Scientist: The target is an exosome protein from the TACK group of archaea, and the binder is a nanobody, numbered sequentially along its chain.

Target sequence: MMKMEISFIVHATEDYDKILNALKNTLGVETRRFSRRDLSGHYGNPLIYCKINLDSRESNTVLTRIRDRLDPIDLQFLKQSIDEYYDRNSLYIRLDKQYLCKGQVKFVITDPIKIVVRNIKLDRLMKILFE

Starting nanobody: EVQLVESGGGLVQAGGSLRLSCAASGRTGYVGVMGWFRQAPGKERTFVARIAFMTDKTYYADSVKGRFTISRDNAKNTVYLQMNSLKPEDTAIYYCAARYPFSSSGGYDYWGQGTQVTVSS

A model of the two together, with the target as the first chain:
Amino acid sequence: MMKMEISFIVHATEDYDKILNALKNTLGVETRRFSRRDLSGHYGNPLIYCKINLDSRESNTVLTRIRDRLDPIDLQFLKQSIDEYYDRNSLYIRLDKQYLCKGQVKFVITDPIKIVVRNIKLDRLMKILFE
Amino acid sequence: EVQLVESGGGLVQAGGSLRLSCAASGRTGYVGVMGWFRQAPGKERTFVARIAFMTDKTYYADSVKGRFTISRDNAKNTVYLQMNSLKPEDTAIYYCAARYPFSSSGGYDYWGQGTQVTVSS
């Protein structure tokens, strides 16, 4: 059964509640269930590691929210290059925190909202994202 | 705006090895793919290898499979091309290239200036 993990780091200069609200409002994530672990960075600076695990129904909601909010041109290119994001029954995507706070979806590599969708066959994933 | 700087080129005997590096700077947070292309004298630029940052999957031209390895250092925004068992036909200018996950042109948006690799027989 499909599952999703969402995780991210909150840096000292970022607003924890703003990021959680963005996940709730933009992606439909029930954010009360986020685990939180306080960490120290390389120079002793405070960091917050946040993680949530979503079931199959919740995962479907988030994927459809991403599909509906991704620029149509970006969605077309995601479809054409899906093998760069999908490996061994898993989808790997990373979202920009600042765009998410604006209600928008944009992919990023550095300091992301990290999303891993596990246990999903490619044909099912393609139906969710592109149909 | 991404700047790419290649290094590690040079002259090497056939059968030898070289390691190319490509350092990326600027707005690198949106770079989703980096790769290597090469251009031999009088020929068109051709694909060599690429690595997709989301999955770390690697892709190679048939002519270099088993001899070349692309890798990256996540901490340094640097991509490497390890070139082993070099042949005279590998002689070319090697270009580093980068693109966003979703390039509007379907190609690579940023290119380095190139580094010369010369393989003597």

How does it sit?

Colleague: All structures and outcomes here are computed, not measured, and may be mistaken. The nanobody's R50 and R99 form salt bridges with target E84, while its T55, K57 and Y59 hydrogen-bond along the target's D83 to Y86 stretch. Binder M54 and F102 lie against largely hydrophobic surface that includes target Y85 and F107. In CDR1, G29 pairs backbones with target I109, and Y30 hydrogen-bonds to target D96. This design is our first template, the best so far, against which a candidate is compared.

Scientist: What happens with G32L in CDR1 and F53L in CDR2?

Colleague: Predicted affinity is lower, so the template stays. Binder G32 grazes target I109 and F53 rests against it, but the edited nanobody cannot be placed reliably. Leucine may crowd the space that glycine leaves, though either edit could be responsible.

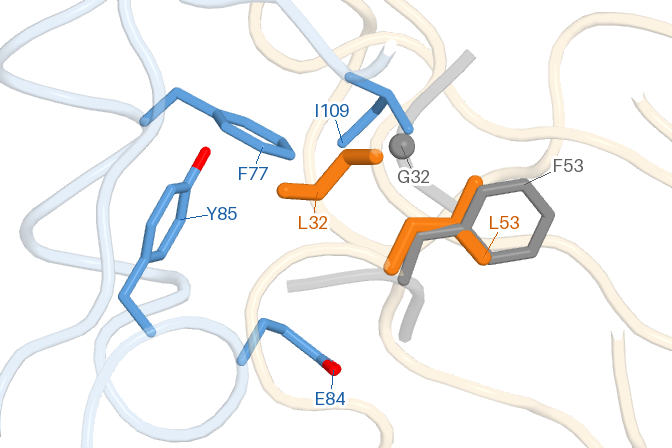
F53L and G32L near target F77, E84, Y85 and I109, with old side chains gray, new ones orange and target residues blue. Here and below, any dashes link polar atoms that lie close in one sampled model; the description keeps to bonds found in a majority of the models.

Scientist: What about V31T in CDR1 with P101F in CDR3?

Colleague: That candidate is expected to be a much stronger binder and becomes the template. Proline only brushes target Y85, whereas phenylalanine lies against target Y85, F107, V108 and I109, and its backbone hydrogen-bonds to Y85. Binder R72 also moves away from the like-charged target R94. Position 31 skims target I109 either way, so covering the hydrophobic patch is the likelier cause, although the edits are not separated.

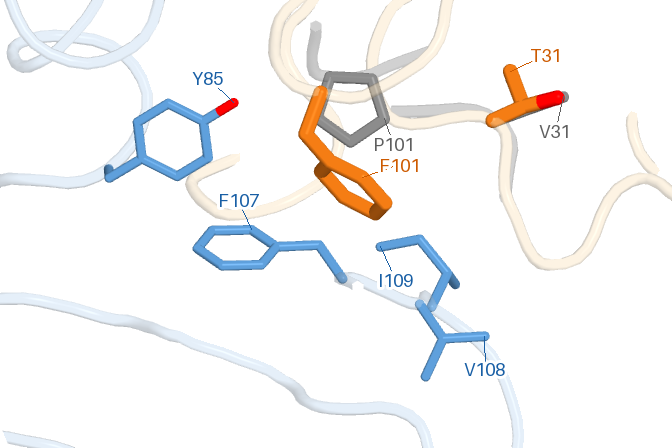
P101F and V31T with target Y85, F107, V108 and I109.

Scientist: And F53L again, now with Y100R in CDR3?

Colleague: It comes out ahead in the prediction, and both edits carry forward. Leucine keeps the contact with target I109. Arginine gives up the tyrosine's hydrogen bond to the target F107 backbone without finding a steady partner, and binder R72 is back near target R94. These contacts don't explain the gain, but tolerance of L53 here casts suspicion on G32L earlier.

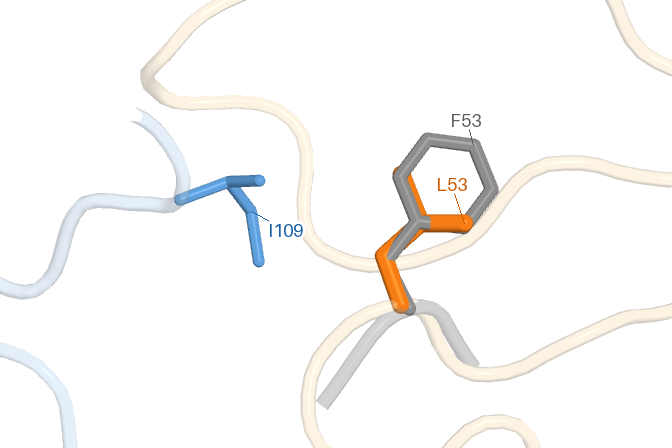
F53L beside target I109.

Scientist: How does Y30L in CDR1 fare with S103I in CDR3?

Colleague: Predicted affinity is much lower. Binder Y30 hydrogen-bonds to target D96 and leans on target K106 and V108; leucine, shorter and lacking a hydroxyl, merely grazes target F107. Isoleucine loses the serine's faint touch on target F77, and binder R50 loses its salt bridge. The missing tyrosine is a plausible cause, but not an isolated one.

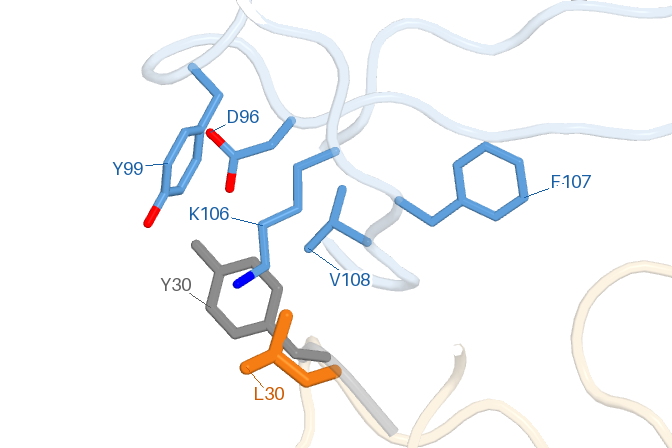
Y30L with target D96, Y99, K106, F107 and V108.

Scientist: Suppose we take Y59W in CDR2 and S104D in CDR3.

Colleague: Predicted affinity is about the same, and the template stays. Tryptophan loses the tyrosine's hydrogen bonds to target D83 but still covers D83 and E84, while aspartate, like serine, only brushes target F77. Aromatic contact may matter more at binder position 59 than the hydroxyl does.

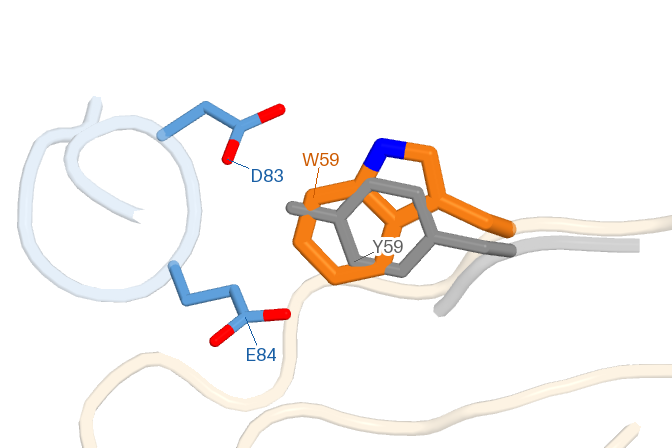
Y59W against target D83 and E84.

Scientist: What do T55Y in CDR2, plus F101W and S105M in CDR3, do?

Colleague: They are computed to be strongly unfavorable. Tyrosine trades the threonine's hydrogen bond to the target E84 backbone for bonds to the backbone of target D83 and Y86, while binder K57 loses its hold on Y86 and D87. Tryptophan loses target V108, and methionine reaches target Q80. The larger residues may be displacing well-fitted neighbors, despite making new contacts.

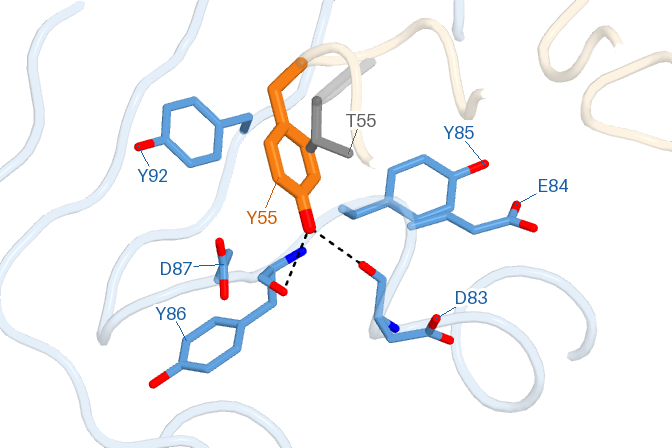
T55Y among target D83, E84, Y85, Y86, D87 and Y92.

Scientist: And L53I with K57I, both in CDR2?

Colleague: This pair falls far behind in the prediction, with no dependable binding arrangement. In the template, L53 touches target I109, and K57 hydrogen-bonds to the backbone of target D83 and Y86, beside D87. An isoleucine side chain offers neither the hydrogen bonds nor the positive charge that suit this acidic stretch, though the new branching at position 53 could also contribute.

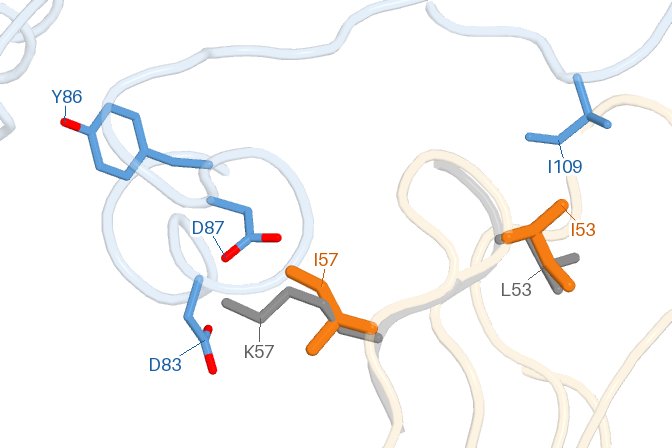
K57I and L53I with target D83, Y86, D87 and I109.

Scientist: What about an edit in each loop: G29A, K57S and F101N?

Colleague: Together they are expected to reduce affinity sharply, and the nanobody's placement becomes uncertain. Binder G29 normally pairs with the target I109 backbone. Serine is probably too short to replace the lysine's bonds, and polar asparagine is a poor match for the hydrophobic patch under F101. The blame can't be divided.

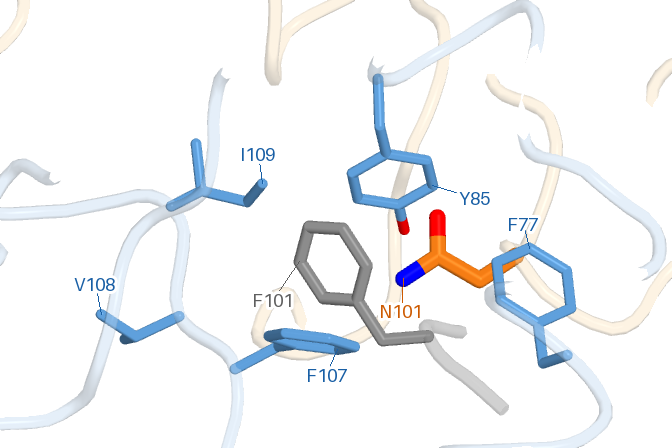
F101N with target F77, Y85, F107, V108 and I109.

Scientist: How about Y59R in CDR2 with F102V in CDR3?

Colleague: That is expected to be a much weaker binder. Arginine replaces the tyrosine's hydrogen bonds and packing with a salt bridge to target D83, and binder R50 switches from target E84 to D83. Phenylalanine reaches target L70, D74, L78 and F107, but valine keeps only D74. The new charge pairs apparently cannot make up for what the rings provide.

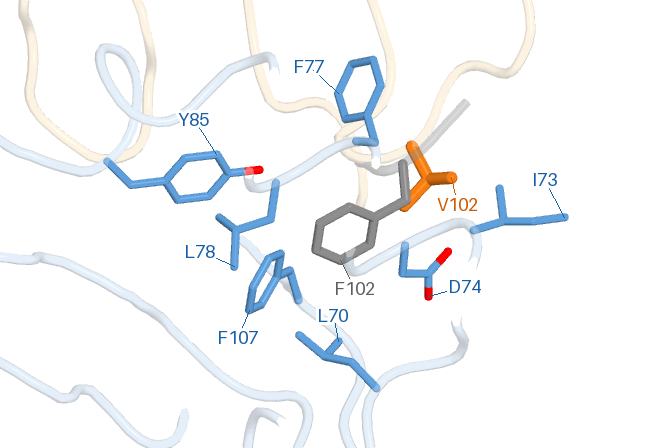
F102V with target L70, I73, D74, F77, L78, Y85 and F107.

Scientist: Take G29K in CDR1, M54W in CDR2 and F101W in CDR3.

Colleague: Predicted affinity is far lower, and no trustworthy pose emerges. Binder M54 nestles among target Y85, Y92, I93, R94 and I109, and F101 shares some of those partners. Rigid tryptophans at both positions may overfill the space, while the effect of lysine on the backbone pairing at position 29 is unknown.

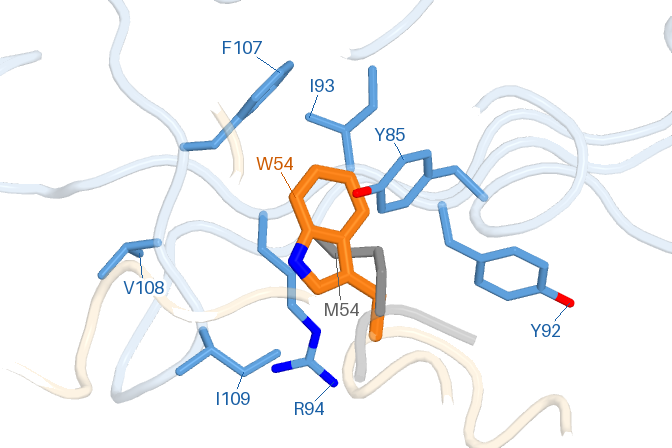
M54W with target Y85, Y92, I93, R94, F107, V108 and I109.

Scientist: And T55E in CDR2 with F102M in CDR3?

Colleague: They are computed to be highly unfavorable, leaving the binding mode unresolved. Glutamate would put negative charge where threonine bonds to the backbone of target E84, itself acidic. Methionine stays hydrophobic but lacks the flat ring that meets target L70, L78 and F107. Either could hurt.

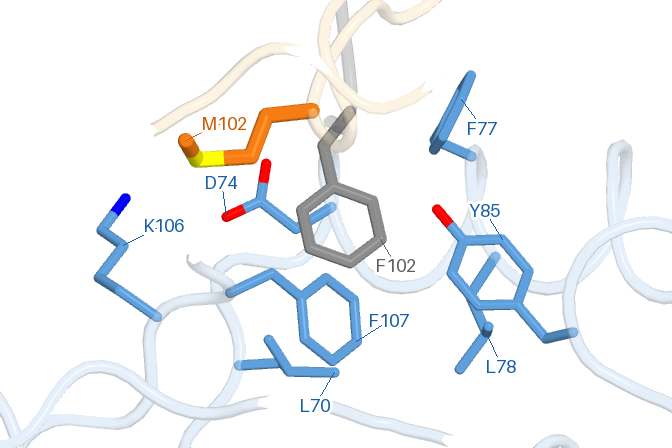
F102M with target L70, D74, F77, L78, Y85, K106 and F107.

Scientist: What follows from K57E in CDR2, with R100Q and G106D in CDR3?

Colleague: The candidate comes out far behind in the prediction and has no reliable placement. In the template, binder R100 lacks a steady partner and G106 just skims target F77. Reversing the charge of K57 beside target D83 and D87 is the clearest suspect, although replacing glycine might also strain CDR3.

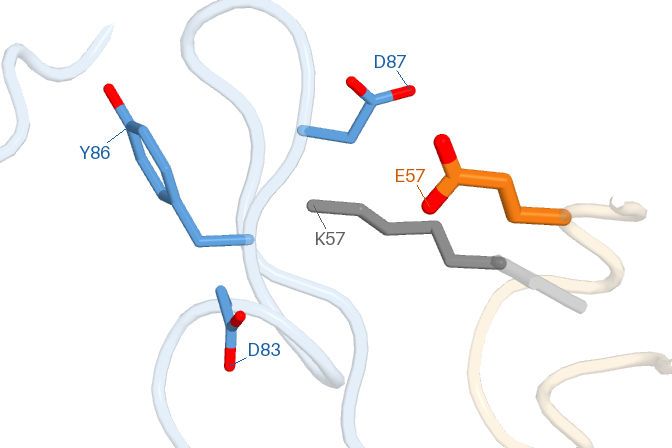
K57E near target D83, Y86 and D87.

Scientist: What about S104K, G107E and D109Q, all in the binder's CDR3?

Colleague: These edits are expected to enhance affinity, and they give us a new template. Serine only brushes target I73 and F77, whereas lysine lies against F77, presumably using its long hydrocarbon stem. Binder positions 107 and 109 have no steady target contact before or after. The lysine offers a visible explanation, but the others may act through loop shape or charge.

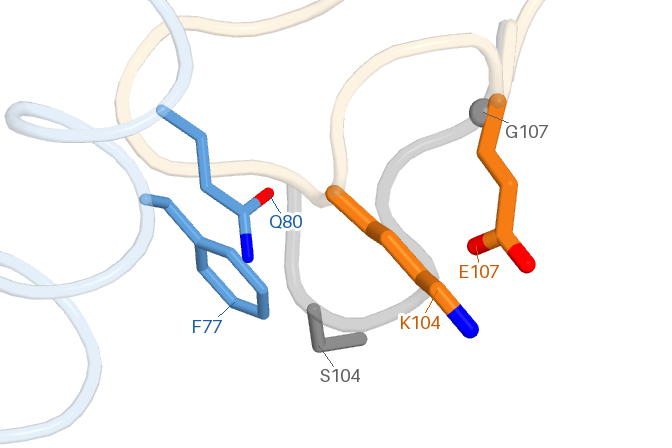
S104K and G107E near target F77 and Q80, with the old binder laid onto the new pose.

Scientist: Staying in CDR3, what of R100E and S105Q?

Colleague: They are computed to be roughly neutral and are not kept. Glutamate removes the like-charge pairing of binder R100 with target K106 but gains no partner. Glutamine swaps the serine's backbone hydrogen bond to target Q80 for glancing contacts with Q80, S81, D83 and E84. The effects may be small, or may cancel.

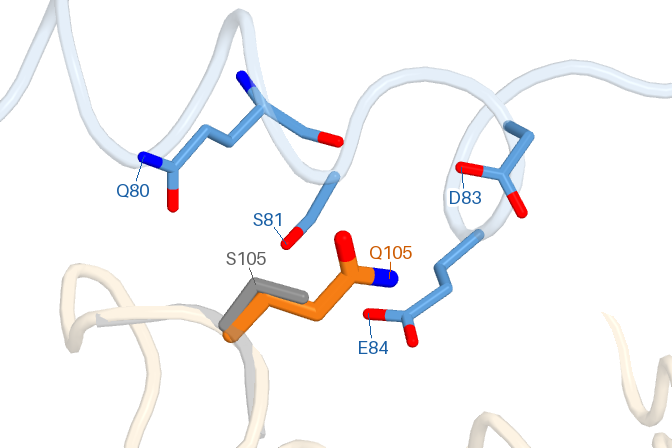
S105Q with target Q80, S81, D83 and E84.

Scientist: And R50F with A52F in CDR2?

Colleague: Predicted affinity is much lower. The salt bridge from binder R50 to target E84 disappears, with nothing in its place. F52 touches target D83 as well as the alanine's partner E84, but binder T55 and Y59 lose their hydrogen bonds to those residues. Bulky nonpolar rings seem to disrupt this polar network.

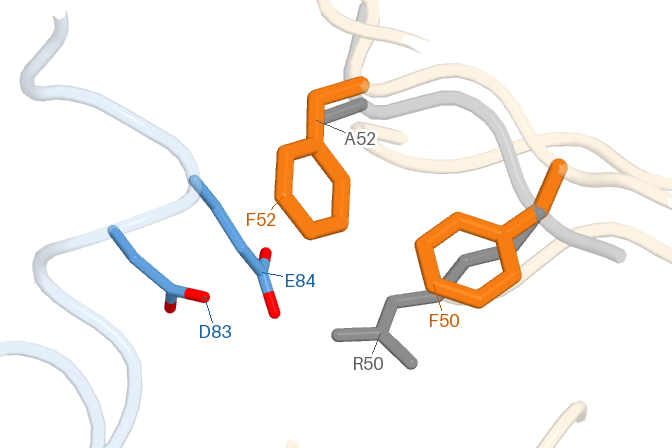
A52F and R50F beside target D83 and E84.

Scientist: How do G29E in CDR1 and D56E in CDR2 turn out?

Colleague: The candidate finishes level in the prediction, so the template stands. E29 keeps the backbone pairing with target I109 and adds contact with target V108, while binder M54 loses I109. Position 56 has no steady partner either way. A backbone bond needs no particular side chain, so glycine appears dispensable at position 29.

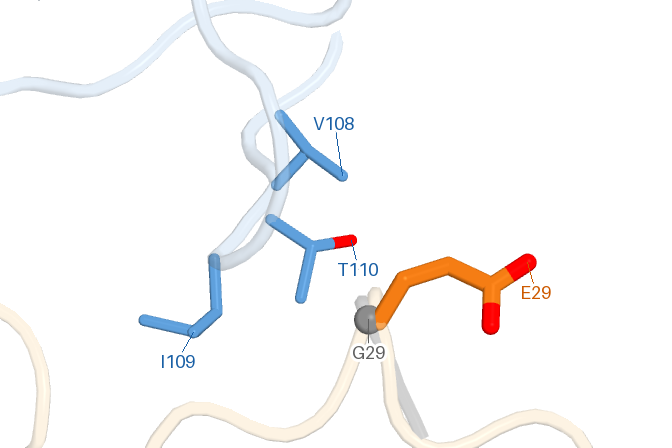
G29E alongside target V108, I109 and T110.

Scientist: What about V33L in CDR1 and Y59L in CDR2?

Colleague: They are expected to reduce affinity and are not kept. L33 meets target E84 more fully than valine does, and binder R50 gains a salt bridge to target D83. However, L59 loses both the tyrosine's bonds to D83 and its contact with E84. Since tryptophan is tolerated there, losing the ring is a reasonable explanation.

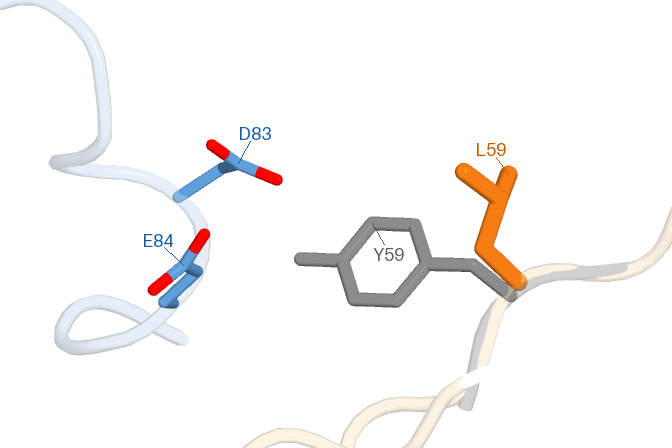
Y59L near target D83 and E84.

Scientist: Which design is best overall?

Colleague: The one carrying V31T, F53L, Y100R, P101F, S104K, G107E and D109Q. Its predicted affinity is much higher than the starting design's, and its interface is modelled with confidence.

Final nanobody: EVQLVESGGGLVQAGGSLRLSCAASGRTGYTGVMGWFRQAPGKERTFVARIALMTDKTYYADSVKGRFTISRDNAKNTVYLQMNSLKPEDTAIYYCAARRFFSKSGEYQYWGQGTQVTVSS

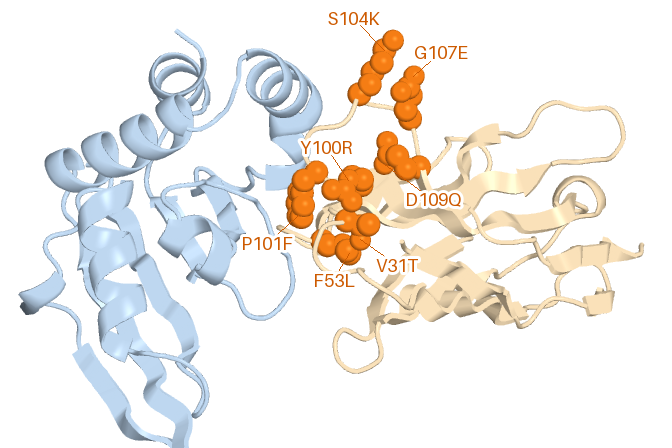
The final complex, with the target pale blue, the binder pale orange and side chains that differ from the start as orange spheres.

Scientist: So what does this target want from a binder?

Colleague: Edits come in groups, so these lessons are inferences. The predictions favor hydrophobic cover around target Y85, F107 and I109, using phenylalanine at binder positions 101 and 102, flexible methionine at 54 and leucine at 53. Toward the acidic target D83, E84 and D87, they favor the binder's positive R50, K57 and R99, compact A52 and T55, and an aromatic residue at 59. At the edges, they favor binder Y30 bonding to target D96, backbone pairing at position 29, and a long side chain such as K104 on target F77. They disfavor putting acidic or bulky nonpolar groups into the polar network at binder positions 50, 52, 55 and 57, replacing the CDR3 phenylalanines with small residues, and crowding positions 54 and 101 with tryptophan.